User: Here are a nanobody and its target, the bacterial imidazole glycerol phosphate synthase subunit HisH. How does the starting design sit?

Target: MMIAIIDYNSGNVGSVKNAVERLGFECIVTANAKMILEAEKVIFPGQGRAGSSMEQMKATGLDKVIKSIKNPFLGICLGMQLLSDFSEEDSTKGLSVIEGSVERLDVDLKVPHIGWNKVSLRKIDPLMKGVQDGSFFYFAHSYYFKAKLQNEVAVTNYGRCFASVVHKDNFYGVQFHPEKSGSSGEQLLNNFLNL

Starting nanobody: QVQLQESGGGLVQAGGSLRLSCAASGQTSSILLVGWFRQAPGKEREFVALIIWKTGNTYYADSVQGRFTISRDNAETTVYLQMNSLKPEDTAVYYCAAVLTNDTNTKVLYAYWGQGTQVTVSS

Folding the sequences together gives this model.
Amino acid sequence: MMIAIIDYNSGNVGSVKNAVERLGFECIVTANAKMILEAEKVIFPGQGRAGSSMEQMKATGLDKVIKSIKNPFLGICLGMQLLSDFSEEDSTKGLSVIEGSVERLDVDLKVPHIGWNKVSLRKIDPLMKGVQDGSFFYFAHSYYFKAKLQNEVAVTNYGRCFASVVHKDNFYGVQFHPEKSGSSGEQLLNNFLNL
Amino acid sequence: QVQLQESGGGLVQAGGSLRLSCAASGQTSSILLVGWFRQAPGKEREFVALIIWKTGNTYYADSVQGRFTISRDNAETTVYLQMNSLKPEDTAVYYCAAVLTNDTNTKVLYAYWGQGTQVTVSS
Repeated sequence: MMIAIIDYNSGNVGSVKNAVERLGFECIVTANAKMILEAEKVIFPGQGRAGSSMEQMKATGLDKVIKSIKNPFLGICLGMQLLSDFSEEDSTKGLSVIEGSVERLDVDLKVPHIGWNKVSLRKIDPLMKGVQDGSFFYFAHSYYFKAKLQNEVAVTNYGRCFASVVHKDNFYGVQFHPEKSGSSGEQLLNNFLNL
Repeated sequence: QVQLQESGGGLVQAGGSLRLSCAASGQTSSILLVGWFRQAPGKEREFVALIIWKTGNTYYADSVQGRFTISRDNAETTVYLQMNSLKPEDTAVYYCAAVLTNDTNTKVLYAYWGQGTQVTVSS
């Protein structure tokens, strides 16, 4: 089984790579279309800003390659948010593979939302198998995905309630960082890698 | 080992049409996708169109959607870019690029590139 971890501009995906390898899976960090298209699972970790990320992907057509993927795909943090139709960050049109928009956290709490917080399950989903309702995950974000209810797997409260896990077709997204979320994060990653 | 060669460029009046060809030669394994790119003077190279070989699905940059069509021949050794309703803004060197099943370079989206063909659209 080959797992592709998309890295198109930085090489800063070591934590995700290490987490996958600790679970006993072979993976490759790549921007190459062959490796992405042939991979049995694809992970798209997020870093940086929505605008520059989409601009870089559009310049090469990587956005179209991602949209063509039929195998399981996991977007992490920014990678989840880019699955949306639109992000307020840099007024960015997303990949439009999961309906909804990304909006800035406008709450009476510290922004960015940084730290451990609960994830509340809204429906049964293979990604969350063995993850208890109310389990804690590590968050670090200033924007949130306002998703359609049918695509919301789990939610989190931080001054407002937002989608922390989304799923539509072969595309999964998590707002938190499972690679930094201890045993709950490892369980989620293991579930994804065994789909 | 694989070589890509573009042809079909030239001078055309605004509103006109051109068809570009990208021929693959040499020892080729199965093609996974082919893309067209362009680079205008003083600008970065930008995506134009791609075709996914296995499915035949085609995708286009917003700026060319509805005007350009990517296709392939029956022998699947030549890829075309039909460019209609051309505008002066389409003036650029056009490149084809390919992804093959034997590609080992992990750091680039497309490992194989042609030399380019000039398209000039006069007003």

Expert: Every structure, and every gain, loss or tie, is computed rather than measured. Numbering runs sequentially along each chain, without an antibody scheme.

The nanobody's CDR3 lies along target residues I28 to M35, hydrogen bonding largely through its backbone, and reaches target T60 and L62. CDR1 meets target K34 and E38, CDR2 rests on target K64 and S68, and the framework covers target A59 to G61.

User: The first trial is N105W, in CDR3. Gain, loss or no change?

Expert: A large predicted loss. N105 hydrogen bonds through its backbone to target N32, whereas the variant has no reliable pose. Tryptophan keeps that backbone, so the contact alone doesn't explain the drop.

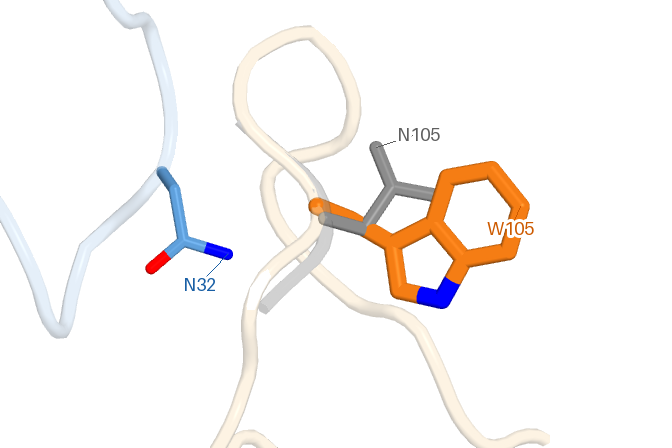
N105W beside target N32, with the old side chain gray, the new one orange and the target blue. Here and below, any dashes link polar atoms that lie close in one sampled model; the description keeps to bonds found in a majority of the models.

User: If Y110N, also in CDR3, were built, would it beat the incumbent, the best design so far?

Expert: Probably not; it is predicted to fall far short. Y110 hydrogen bonds to the backbone of target T60. Asparagine may be too short to do so, and the variant finds no convincing placement.

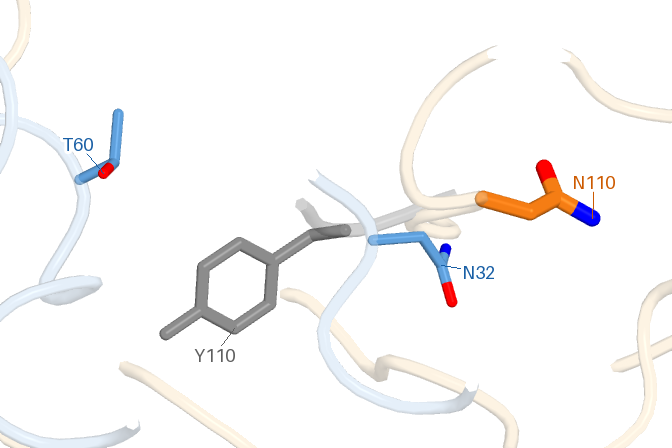
Y110N laid onto the earlier pose, with target N32 and T60.

User: Should I expect Y110D to leave binding intact, or change it?

Expert: Expect a change, much for the worse, again without a dependable pose. Aspartate lacks tyrosine's ring and reach, and normally cannot donate a hydrogen bond to a backbone carbonyl such as target T60's.

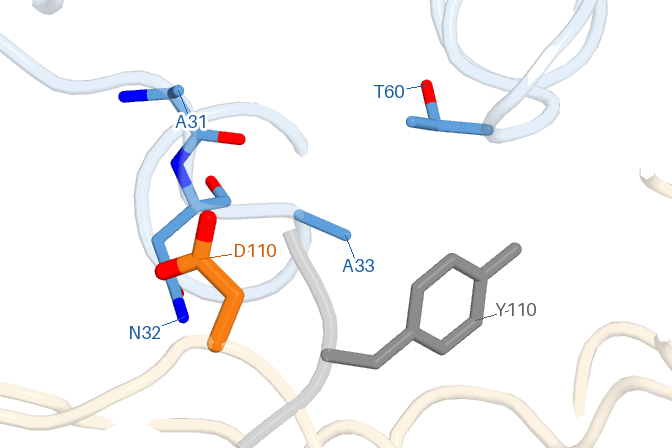
Y110D laid onto the earlier pose, with target A31, N32, A33 and T60.

User: Is the CDR3 variant L100I predicted to be the better binder?

Expert: No, far worse. L100 only grazes target K34, yet with isoleucine the pose becomes uncertain. Perhaps branching next to the backbone disturbs the loop.

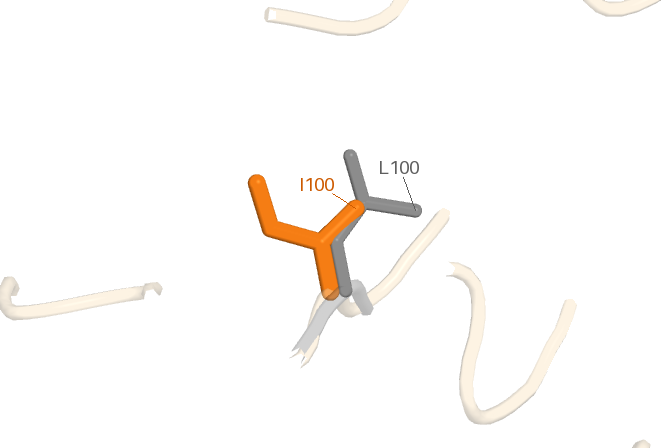
L100I, with no target residue near enough to draw.

User: Will the target be bound less tightly after L100M+V108I?

Expert: Yes, much less tightly in the prediction. With no trustworthy pose, neither L100's light touch on target K34 nor V108's backbone hydrogen bond to target N32 can be confirmed. Either CDR3 mutation could be responsible.

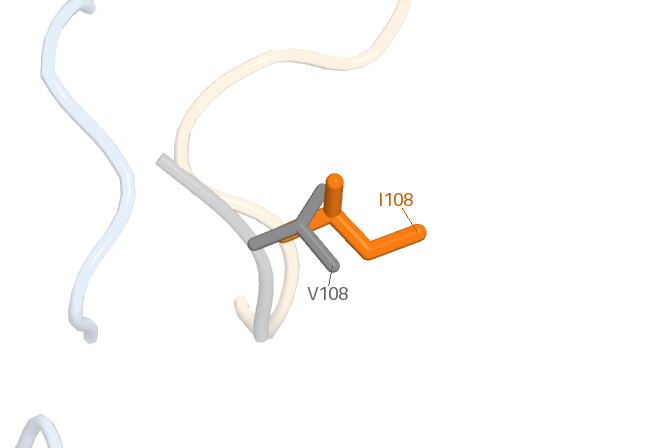
V108I, with no target residue near enough to draw.

User: In which direction does L33V+N57D, in CDR1 and CDR2, push binding?

Expert: Upward, by the computation, and this becomes the incumbent. L33 brushes target A33, L37 and V65, while the smaller valine brushes only L37. N57 has no steady contact, but aspartate just reaches target K70. Relieved crowding or charge attraction could help; the trial cannot separate them.

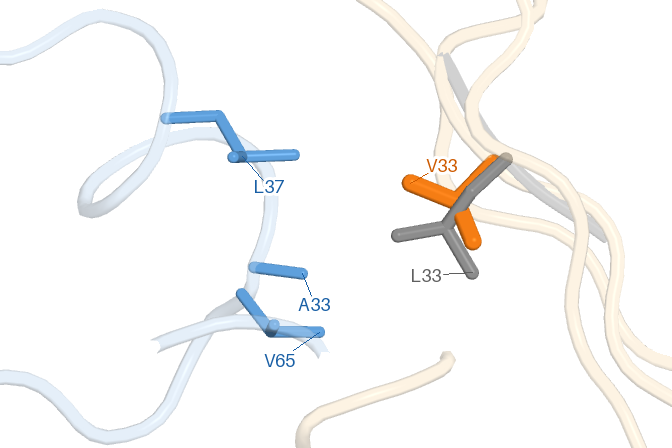
L33V with target A33, L37 and V65.

User: Gain, loss or no change from Y110W?

Expert: A predicted gain, and it is carried forward. In the incumbent, Y110 now only skims target T60. Tryptophan restores the hydrogen bond to that backbone, and binder L109 gains packing on target N32. Given the asparagine and aspartate results, this position seems to suit a large aromatic donor.

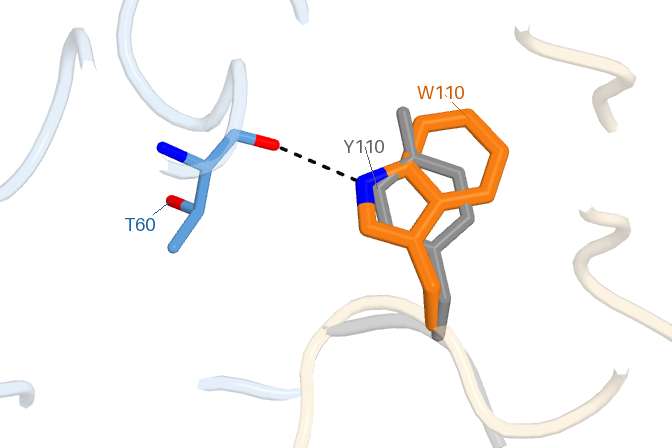
Y110W with target T60.

User: Assuming V108N were built, would it outdo the incumbent?

Expert: Probably not; they are predicted to be even, so valine stays. Both residues hydrogen bond to target N32 through their backbone, which may be why the change in polarity matters little.

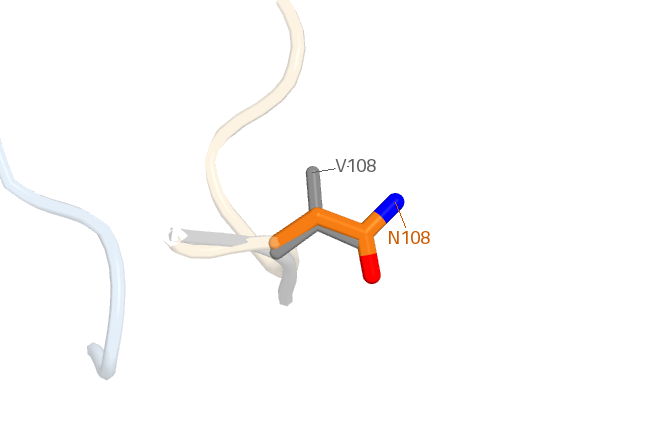
V108N, with no target residue near enough to draw.

User: Should I expect N105Y to alter binding?

Expert: Expect it to stay about the same, so the incumbent stands. The backbone bond to target N32 survives. Binder L32 adds packing on target L37, and binder D103 adds packing and a backbone bond to target K34, without net benefit. An aromatic ring can apparently fit here, although tryptophan fares badly in the starting design.

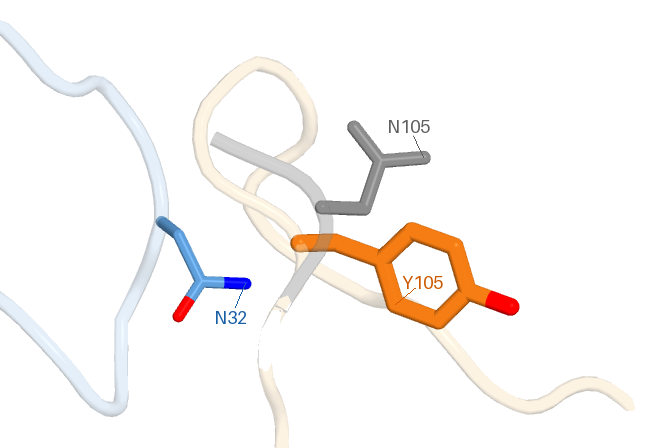
N105Y with target N32.

User: Is A111S, late in CDR3, predicted to bind better?

Expert: Yes, and it becomes the incumbent. Alanine has no steady contact, while serine lightly touches target N32. Binder D103 gains packing on target K34 as binder T101 loses its backbone bond there. A small hydroxyl plausibly suits this polar spot, though these shifts explain the gain only partly.

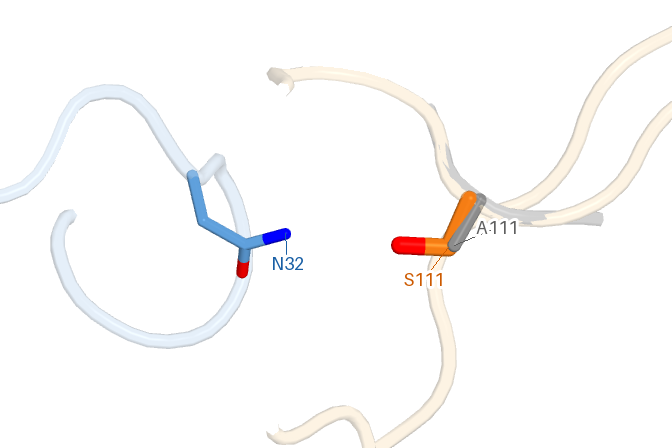
A111S with target N32.

User: Will Y59L, in CDR2, loosen the hold on the target?

Expert: Yes, predicted binding weakens. Tyrosine lies against target K64 and S68, but leucine keeps only K64, and binder F47 loses its packing on target T60. Hydrogen bonds gained from binder T101 to target K34 and binder S111 to target N32 seem not to compensate.

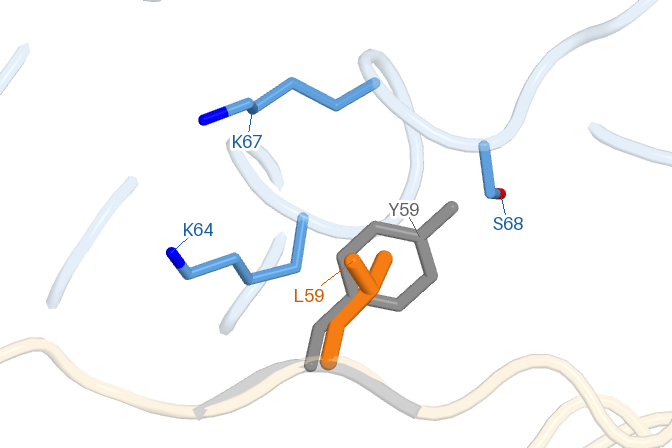
Y59L with target K64, K67 and S68.

User: Which way does T101N, in CDR3, push binding?

Expert: Nowhere; the prediction stays put, and threonine remains. Both small polar residues merely brush target K34 and E38, so little is exchanged.

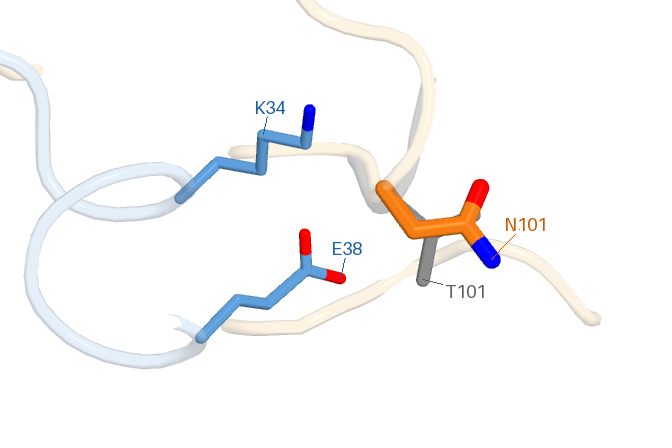
T101N with target K34 and E38.

User: Gain, loss or no change from L32A, in CDR1?

Expert: A large computed loss. Leucine packs against target K34 and E38, probably using their hydrocarbon stems, while alanine reaches only K34. Binder I52 shifts from target S68 to L37, binder V99 leaves target A33, and binder D103 stops packing on target K34, although binder T101 regains its bond there. Leucine's bulk may steady the whole arrangement.

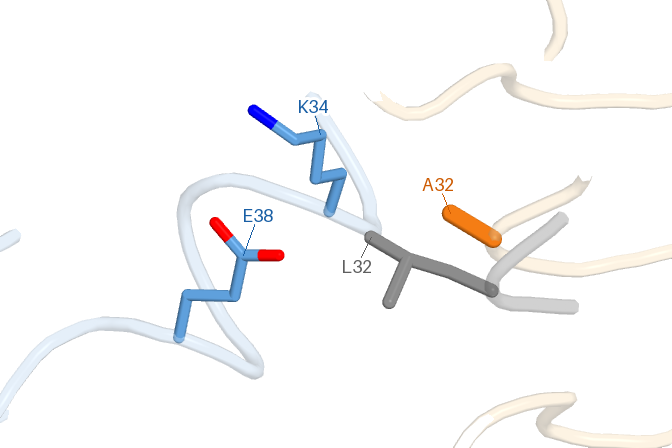
L32A with target K34 and E38.

User: Would T101W+L109M beat the incumbent if built?

Expert: Probably not; it is modelled as far weaker. Where T101 skims target K34 and E38, tryptophan makes a backbone bond to K34. Methionine keeps L109's packing on target A33, T60, G61, L62 and V65 but drops N32. Binder F47 also loses its backbone bond to target A59. Neither mutation can be blamed individually.

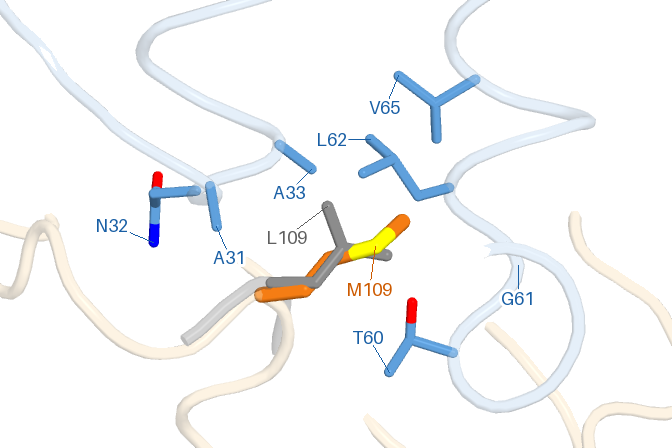
L109M with target A31, N32, A33, T60, G61, L62 and V65.

User: Should I expect L109D to leave binding intact?

Expert: No, expect it to be far worse, with no credible pose. L109 nestles in a largely nonpolar patch that includes target A33, L62 and V65. Burying a charge there would probably cost water interactions that the patch cannot replace.

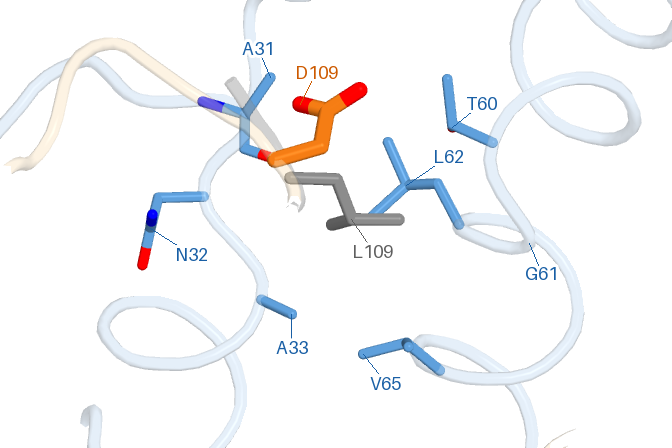
L109D with target A31, N32, A33, T60, G61, L62 and V65.

User: Is S111Q predicted to be the better binder?

Expert: No, worse. Glutamine loses serine's light contact with target N32, and binder D103 loses its hydrogen bond to that residue. Polarity alone seems insufficient; small size probably matters too.

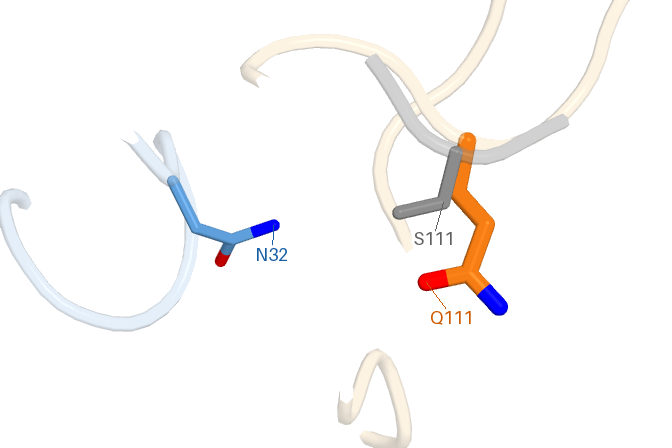
S111Q with target N32.

User: Will the target be held less tightly after Y59T?

Expert: Yes, far less tightly in the model. Like leucine, threonine keeps target K64 but loses S68. It also offers less nonpolar surface, which may explain the steeper drop.

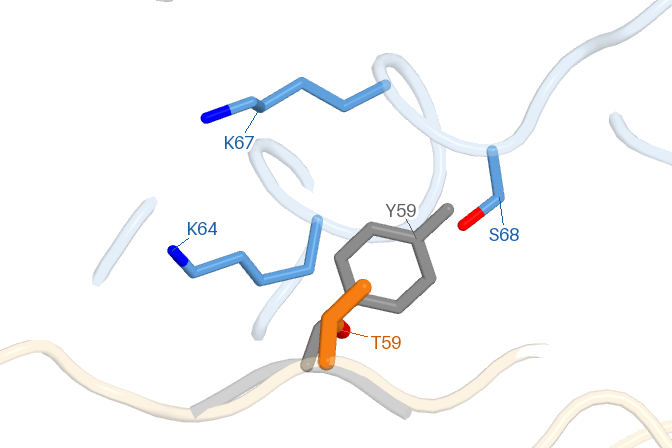
Y59T with target K64, K67 and S68.

User: In which direction does K107N, in CDR3, move binding?

Expert: Downward, as predicted. Lysine grazes target A31, asparagine makes no steady contact, and binder L109 loses its packing on target G61. The longer side chain may help seat the loop, though the contacts are thin evidence.

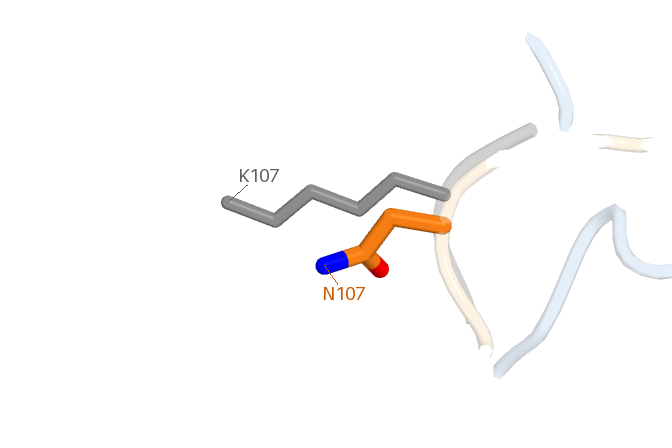
K107N, with no target residue near enough to draw.

User: Which design is best overall?

Expert: The one carrying L33V+N57D+Y110W+A111S. It is predicted to bind far better than the start, with a confidently modelled interface.

Final nanobody: QVQLQESGGGLVQAGGSLRLSCAASGQTSSILVVGWFRQAPGKEREFVALIIWKTGDTYYADSVQGRFTISRDNAETTVYLQMNSLKPEDTAVYYCAAVLTNDTNTKVLWSYWGQGTQVTVSS

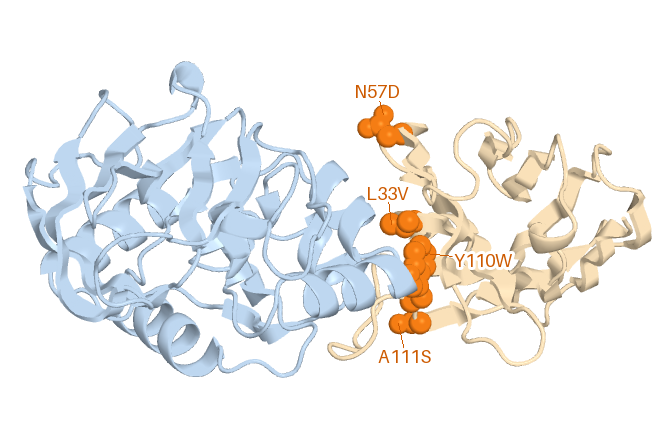
The final complex, with the target pale blue, the binder pale orange and the mutated side chains as orange spheres.

User: What does this target want from a binder?

Expert: The predictions favor a CDR3 that hydrogen bonds to target N32 through D103 and the backbones of residues 105 and 108, while T106 grips target I28, T30, A31 and M35. They favor leucine at binder 109 for the nonpolar patch, tryptophan at 110 for the backbone of target T60, and a small polar serine at 111.

Elsewhere on the binder, they favor leucine at 32 against target K34 and E38, tyrosine at 59 spanning target K64 and S68, and V33 with D57, supported only as a pair. Framework F37 and F47 cover target T60, and binder D62 forms a salt bridge with target K93, though none of these is varied.

Asparagine at binder 101 or 108 and tyrosine at 105 appear neutral. The predictions argue against charge at 109, short polar residues at 110, smaller side chains at 32 or 59, and tryptophan at 105. They also warn that light contact does not make a position free to change, as L100I, K107N and S111Q show.